The binder, a nanobody, covered a surface of anaphase-promoting complex subunit 1 made of strands and loops, where aromatic and aliphatic side chains lay among polar and charged ones. All complexes described here were modeled, and every binding outcome was a prediction rather than a measurement.

Target sequence: MAFRCKAQTLQVVDTEYSADAVEWCPVEGWHNILACGTYQLKKPESEPGQSRSEGSETPVRLGRLYLYSFEDQMFTPLTEIQRLEMVAILDLKWCHIPIAGRPVLGIANAQGVVKLAHLMGSE

Starting binder: EVQLQESGGGLVQAGGSLRLSCAASGSIASFIILGWYRQAPGKQREVVAVIYKDGDTEYVDSVKGRFTISRDNAKNTVYLQMNSLKPEDTAVYYCNVAYLGNGYKKEWGKGTLVTVSS

Computed backbone of the complex, before any changes:
């Protein structure tokens, strides 16, 4: 019998914007934390079908960062810890080494910026 | 670290009511999940009710409409109102919280026994 692996859906979460990055936190003590980055292109609302000015063909790229905790419980496994509005997210990566005892998330966005964010305690 | 102390358990007739309390040693306002679990003899501990930081609640199907979880952030206390109790609700009830400290932390109370006689 060859090795067999069948995927089974545990949960579906609607992120509203297109989800384009997910990363489990690799830091000991934080392995059940999942980050999800999203991307939404928003066109000017007041001009459907209208000719555009030259500088407005891609005016707004929205994003939202979600943090979830994973619990293997009878309700739903993922619980949203936090959501943060920001520029559209293209990629996420966690540092494997904690900084000052806390996980650090690298966030690459659609404006050519890399942000570093600490996962903070409940303050 | 957060310490939890349950109270309010006891013996009650079927159809009766009890209110469980769980007092926390610190602020509960920022906790991600606060919940009640129970363990009947010879069975695994199961989740009964949870209340999330945003105030949303979830219940196991067998207690929906009978049990209500709530919290009082000013008193750092979580409650479970148990109405229309059945003998099947007999168990040790545990308070549990999840929060971000030095790591993702879950803390358990010591439990309070609820016995529902027929």
């Amino acid at each position: 019998m060859a090795f067999r692996c069948k995927a089974q859906t545990l949960q579906v979460v609607d992120t509203e914007y297109s989800a384009d990055a997910v990363e489990w936190c690799p830091v000991e003590g934080w392995h059940n934390i999942l980050a999800c980055g999203t991307y939404q292109l928003k066109k000017p609302e007041s001009e459907p079908g209208q000719s555009r000015s030259e500088g407005s063909e891609t005016p707004v790229r929205l994003g939202r960062l979600y943090l979830y905790s994973f619990e293997d419980q009878m309700f739903t496994p993922l619980t949203e810890i936090q959501r943060l509005e920001m520029v559209a997210i293209l990629d996420l990566k966690w540092c494997h080494i904690p900084i000052a005892g806390r996980p650090v998330l690298g966030i690459a966005n659609a404006q050519g910026v890399v942000k570093l964010a600490h996962l903070m305690g409940s303050e | 670290e957060v310490q939890l102390q349950e109270s309010g358990g006891g013996l009650v007739q079927a159809g009766g009511s009890l209110r469980l309390s769980c007092a926390a040693s610190g602020s509960i306002a920022s906790f991600i999940i606060l919940g009640w679990y129970r363990q009947a003899p010879g069975k695994q501990r199961e989740v009964v009710a949870v209340i999330y930081k945003d105030g949303d609640t979830e219940y196991v199907d067998s207690v929906k409409g009978r049990f209500t979880i709530s919290r009082d952030n000013a008193k750092n206390t979580v409650y479970l109102q148990m109405n229309s109790l059945k003998p099947e609700d007999t168990a040790v009830y545990y308070c549990n919280v999840a929060y971000l400290g030095n790591g993702y932390k879950k803390e358990w109370g010591k439990g309070t026994l609820v016995t529902v006689s027929s």

Numbering is sequential along each chain and follows no antibody scheme. The starting binder served as the first working design.

## Design 1

L100F/G101D/Y104Q altered CDR3, where Leu100 lay against target Trp30 and Gly121, Gly101 grazed Trp30, and Tyr104 hydrogen-bonded to target Gly29 and Glu71. In the model, the combination seemed strongly unfavorable to binding. No reliable complex emerged, perhaps because two well-connected side chains changed at once.

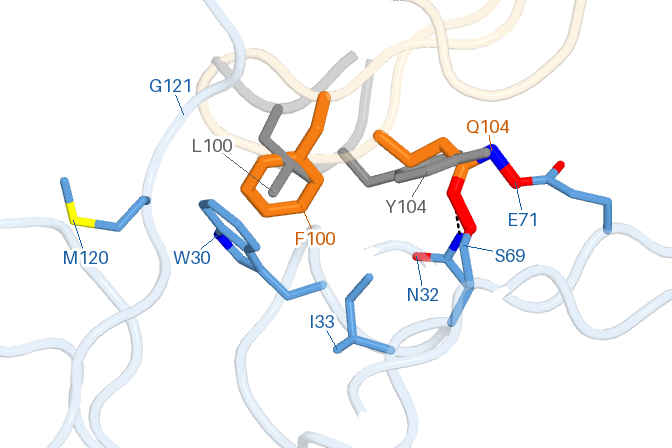
Y104Q and L100F near target Trp30, Glu71 and Gly121, with old side chains gray, new ones orange and target residues blue. In every panel, a dashed line is a polar contact in that particular model; the text counts only contacts that most of the models share.

## Design 2

D54S/E58Q changed CDR2, where Asp54 had no lasting contact and Glu58 rested on target Phe75. Predicted affinity stood above that of the working design, and both substitutions were carried forward. Gln58 stayed on Phe75, Ser54 remained free, and the binder's Gly101 backbone gained a hydrogen bond to target Arg102. Removing two negative charges may have suited a site bearing glutamates.

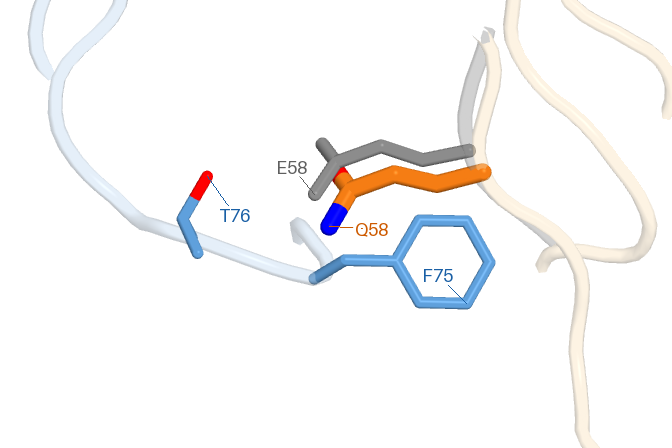
E58Q beside target Phe75 and Thr76.

## Design 3

Y59I/G101Y/G103A replaced CDR2's Tyr59, which brushed target Phe75, and two CDR3 glycines: Gly101, bonded to target Arg102, and Gly103, beside target Gly29 and Trp30. By prediction, this probably impaired binding severely. The binder could not be placed reliably, possibly because the loop needed glycine's conformational freedom.

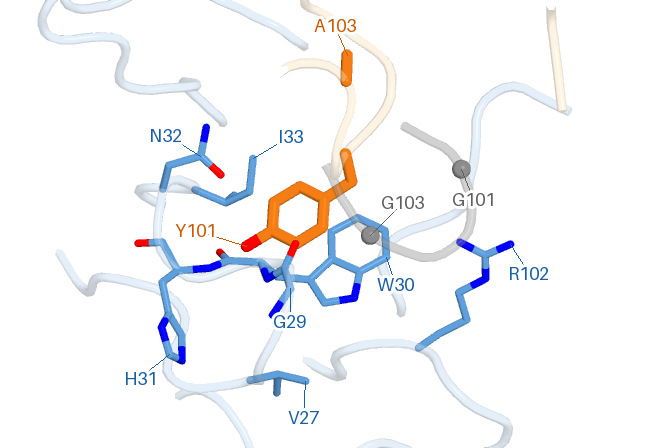
G101Y and G103A laid onto the earlier pose, near target Gly29, Trp30 and Arg102.

## Design 4

Y59F/Y104E removed a hydroxyl from the peripheral Tyr59 and replaced Tyr104, which lay against target Asn32, Ser69 and Glu71. With these applied, binding was expected to drop sharply. No dependable arrangement resulted; glutamate plausibly sacrificed ring packing and repelled Glu71.

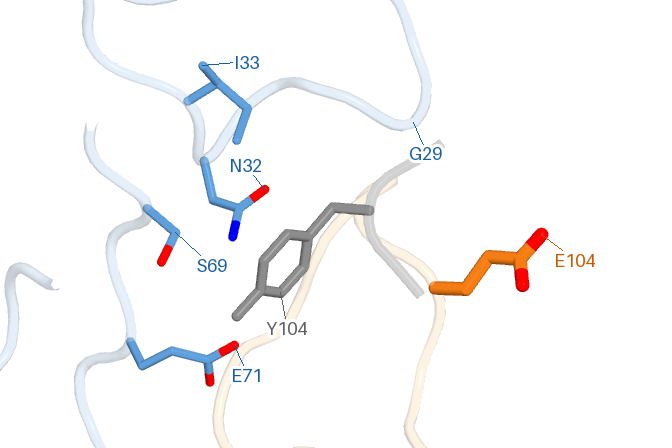
Y104E laid onto the earlier pose, near target Asn32, Ser69 and Glu71.

## Design 5

A29S/L34M/A98V changed two CDR1 residues and one in CDR3, none in steady contact with the target. The set seemed favorable to modeled binding and entered the working design. Val98 lightly touched target Ser69 and Glu71, while binder Tyr104 gained packing with target Ile33 and a hydrogen bond to Ser69. The substitutions may have seated CDR3 better, although none was tested alone.

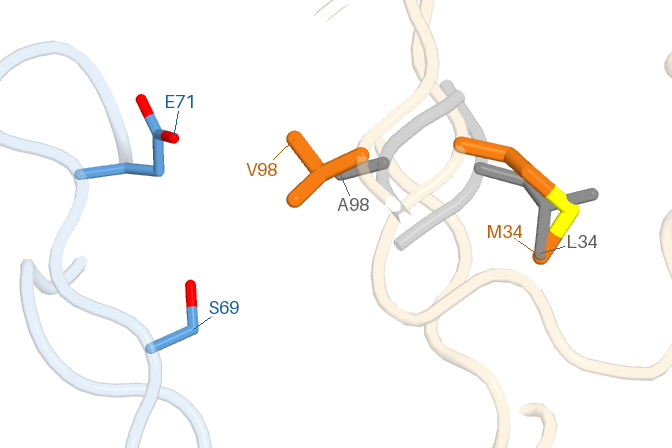
A98V and L34M with target Ser69 and Glu71.

## Design 6

Y99Q/L100R/Y104K replaced Tyr99, which skimmed target Ser122, Leu100, now against target Trp30, Ile81 and Gly121, and Tyr104, bonded to target Ser69 and Glu71. Computed affinity stood far below that of the working design. The complex was left undefined, suggesting that flexible cations were poor replacements for leucine and an aromatic ring, even near Glu71.

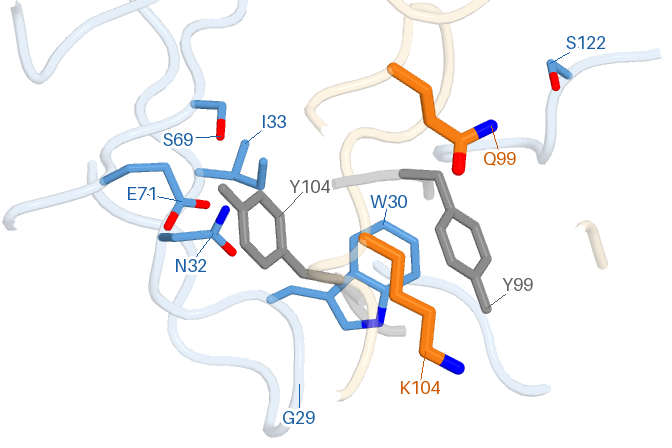
Y104K and Y99Q with target Ser69, Glu71 and Ser122.

## Design 7

K53N/D56N neutralized two CDR2 residues that lacked steady target contacts. In the model, this probably made no difference to binding, and the pair was not kept. Neither asparagine engaged the target, which may explain the indifference, though binder Tyr104 lost its hydrogen bond to target Ser69.

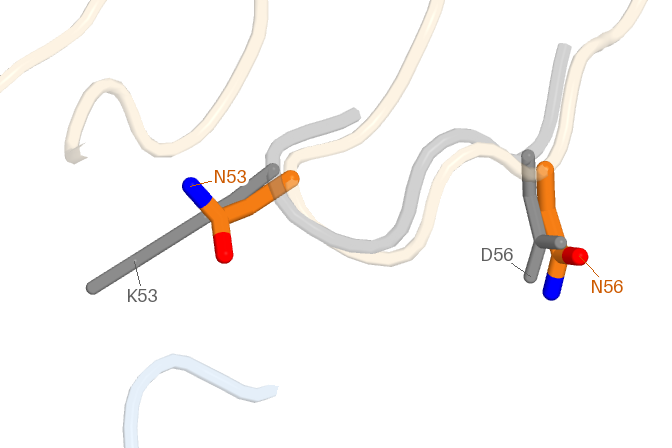
K53N and D56N, with no target residue close enough to draw.

## Design 8

Y59L/Y104W exchanged the tyrosine bordering target Phe75 and the one bonded to target Ser69 and Glu71. With both changes, binding was predicted to fall steeply. No convincing complex formed. Tryptophan is larger than tyrosine and lacks its hydroxyl, so aromaticity alone may have been insufficient.

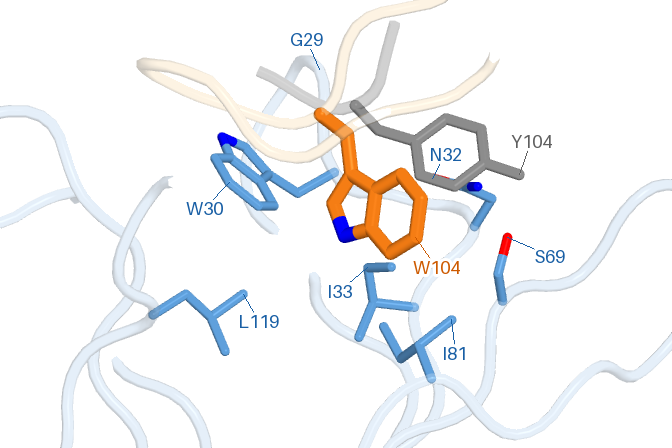
Y104W among target Trp30, Asn32, Ile33 and Ser69.

## Design 9

V98N/L100I/K106N altered Val98, near target Ser69 and Glu71, Leu100, whose backbone bonded to target Ser122, and CDR3's Lys106, salt-bridged to Glu71. The set seemed highly unfavorable to predicted binding. The binder shifted: Ile100 met target Trp30 and Arg102 but lost Ile81, Gly121 and Ser122, and Asn106 scarcely reached Glu71. New framework contacts with target Met74 and Phe75 apparently could not compensate.

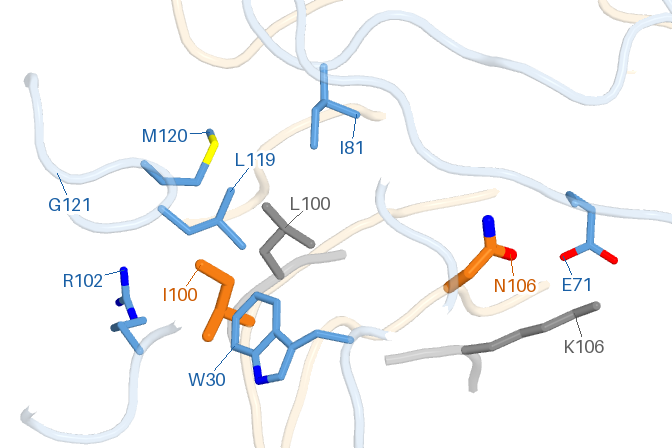
L100I and K106N with target Trp30, Glu71 and Arg102.

## Design 10

G101Y/G103K/K106N replaced the glycines beside target Arg102 and Trp30 and the lysine paired with target Glu71. Modeled affinity stood far below that of the working design. Contacts could not be assigned, but a crowded loop and a missing salt bridge were plausible causes.

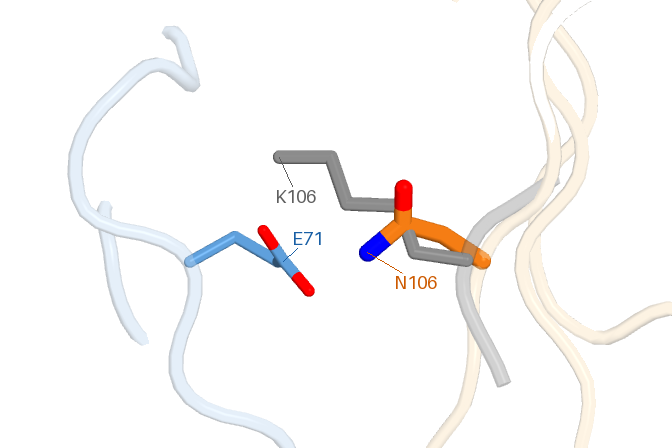
K106N laid onto the earlier pose, beside target Glu71.

## Design 11

S30T/L100S changed CDR1's Ser30, which leaned on target Ser122, and the leucine against target Trp30 and Ile81. By computation, this probably weakened binding greatly. The binder found no clear position, perhaps because serine was too small and polar for that hydrophobic patch.

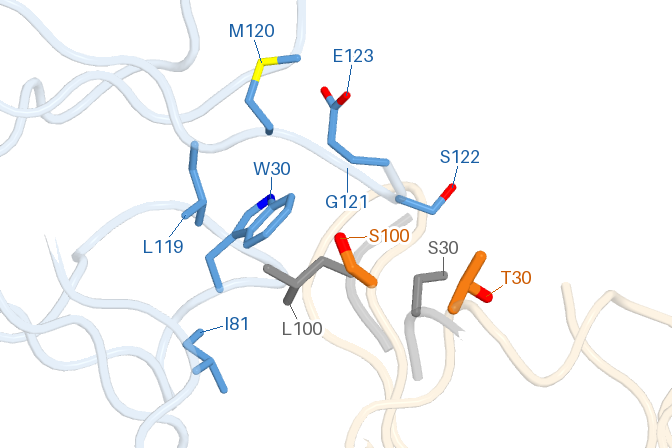
L100S and S30T with target Trp30, Ile81 and Ser122.

## Design 12

L100I/K106N again replaced the leucine on target Trp30 and the lysine on target Glu71, this time retaining Val98. With this pair applied, binding was expected to go far down. No trustworthy complex emerged. Altered branching, loss of the charge pair or both evidently did harm without V98N.

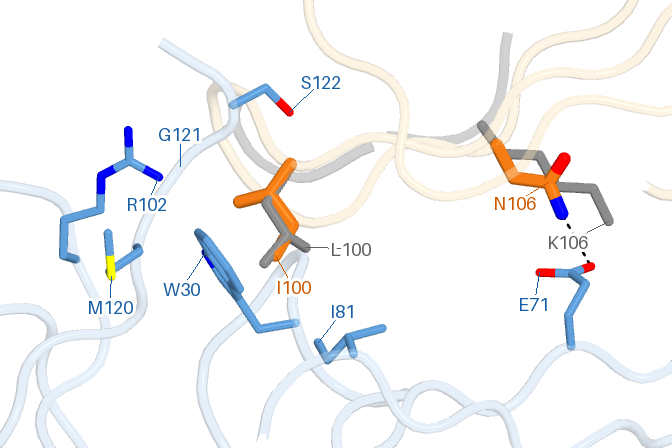
L100I and K106N near target Trp30, Glu71 and Ile81.

## Design 13

Y59W/L100D/N102A changed Leu100, against target Trp30 and Ile81, along with Tyr59 and Asn102, which grazed target Phe75 and Trp30 respectively. It seemed very unfavorable to computed binding. Placement was uncertain, and burying aspartate against nonpolar side chains would likely have been costly.

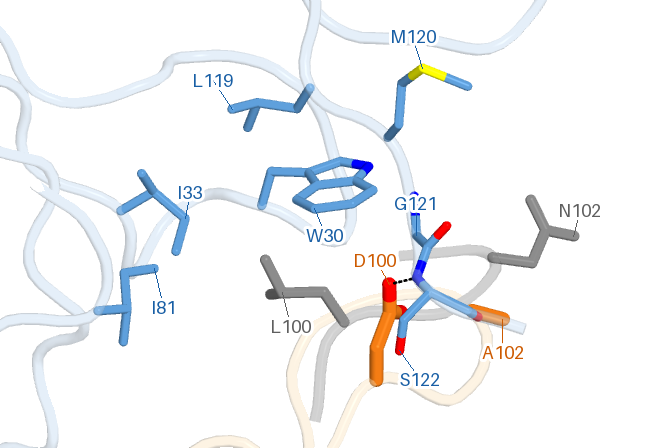
L100D and N102A near target Trp30, Ile81 and Gly121.

## Design 14

Y52Q/Y59L/G103W replaced CDR2's Tyr52, resting on target Met74 and Thr79, and two residues in light contact with target Phe75, Gly29 and Trp30. Predicted affinity stood far beneath that of the working design. Without a reliable complex the cause remained open, although tryptophan in place of glycine may have distorted CDR3.

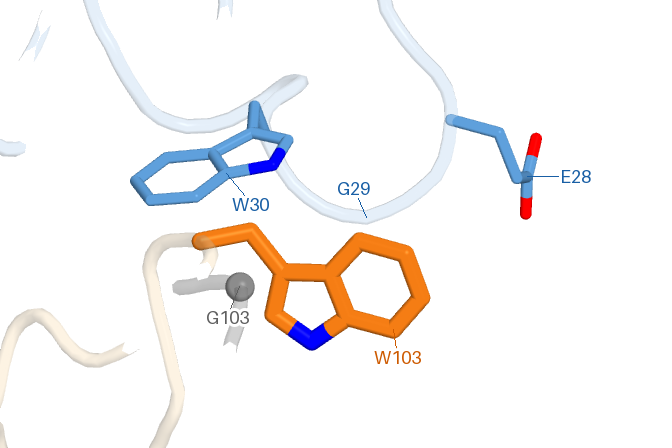
G103W laid onto the earlier pose, near target Glu28, Gly29 and Trp30.

## Design 15

I32L/Y52V altered CDR1's Ile32, against target Ile81, and the tyrosine on target Met74 and Thr79. This probably left modeled binding unchanged, and it was not adopted. Leu32 kept Ile81 and Val52 kept Thr79. Binder Ser29 and Gln58 gained hydrogen bonds to target Glu123 and the Phe75 backbone, perhaps offsetting reduced packing on Met74, Phe75 and Thr79.

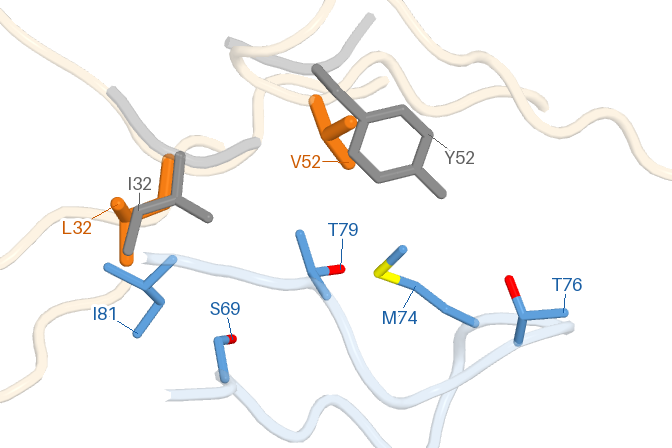
Y52V and I32L with target Met74, Thr79 and Ile81.

## Design 16

Y52N/V98L/K106N changed the same tyrosine, the valine near target Ser69 and the lysine bridging to target Glu71. With these in place, binding was predicted to decline steeply. The model settled on no definite arrangement, possibly because packing and a salt bridge were given up together.

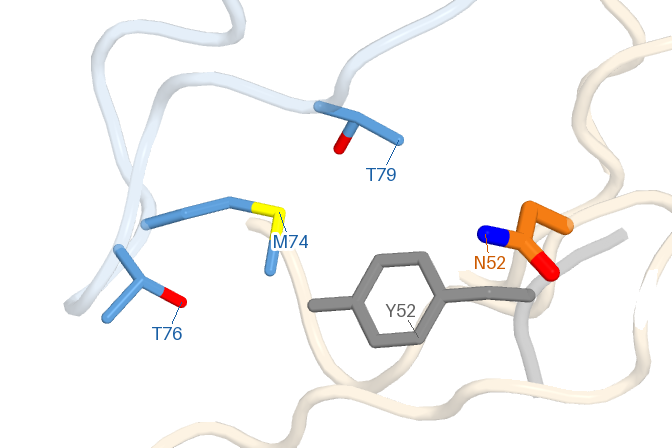
Y52N near target Met74, Thr76 and Thr79.

## Design 17

I32S/L100Y/N102K replaced both aliphatic residues on target Ile81 and the asparagine brushing target Trp30. The combination seemed strongly unfavorable to predicted binding. New contacts were unresolved; serine may have covered too little of the patch, and tyrosine may have fitted it poorly.

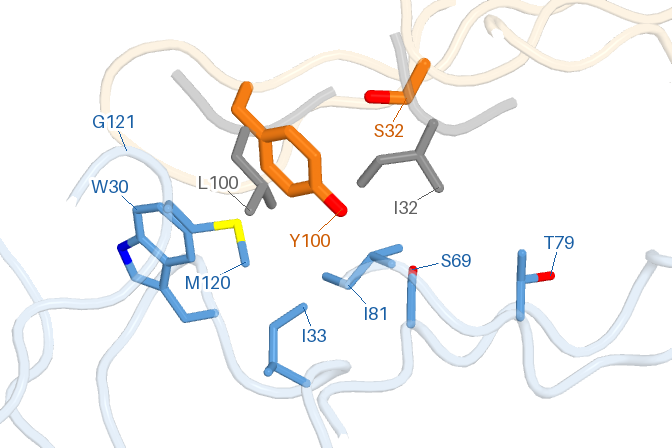
L100Y and I32S with target Trp30, Thr79 and Ile81.

## Design 18

S30H/Y59E/Y104L changed the serine on target Ser122, the tyrosine skirting target Phe75 and the tyrosine bonded to target Ser69 and Glu71. Expected affinity stood far below that of the working design. No credible complex appeared, perhaps partly because leucine offered neither a flat ring nor a hydroxyl.

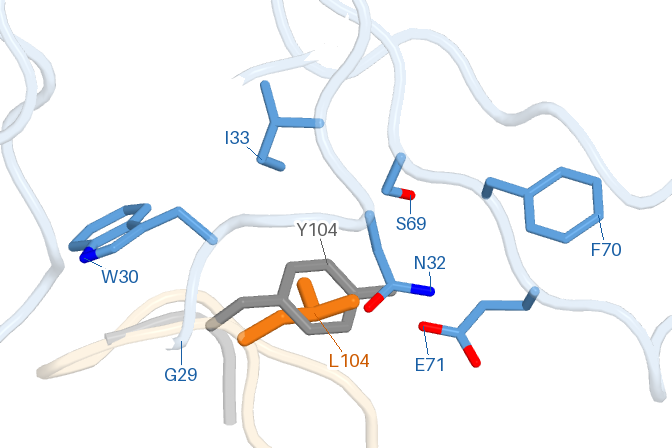
Y104L among target Asn32, Ile33, Ser69 and Glu71.

## The resulting interface

The best binder was design 5, carrying A29S/L34M/D54S/E58Q/A98V. Its predicted binding was far better than that of the start, and its interface was modeled with moderate confidence.

Final binder: EVQLQESGGGLVQAGGSLRLSCAASGSISSFIIMGWYRQAPGKQREVVAVIYKSGDTQYVDSVKGRFTISRDNAKNTVYLQMNSLKPEDTAVYYCNVVYLGNGYKKEWGKGTLVTVSS

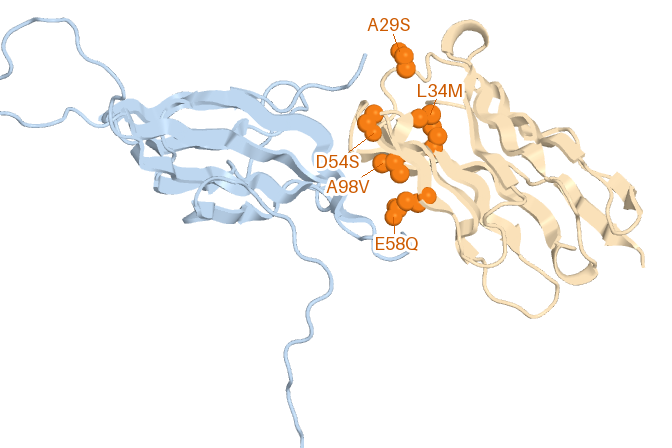
The final complex, with the target pale blue, the binder pale orange and side chains that differ from the start as orange spheres.

The predictions favored a binder anchored by CDR3. Leu100 supplied aliphatic packing against target Trp30 and Ile81, with backbone bonds to Ser122. Tyr104 offered a ring to target Asn32 and Ile33 and hydrogen bonds to Ser69 and Glu71, while Lys106 supplied a positive charge for Glu71. Alongside, binder Val47, Val50, Gln58 and Val60 surrounded target Phe75, and binder Ile32, Ile33 and Tyr52 covered target Ile81, Met74 and Thr79. Positions 32 and 52 tolerated another hydrophobic pair.

Predicted gains came from modest changes around these anchors: a less acidic CDR2, and the set that included Val98. The predictions argued against replacing binder Leu100, Tyr104 or Lys106, or enlarging Gly101 or Gly103, although each was changed only in combination. Substitutions at binder Tyr59 also accompanied large losses, but always alongside CDR3 changes, so its own importance remained unknown.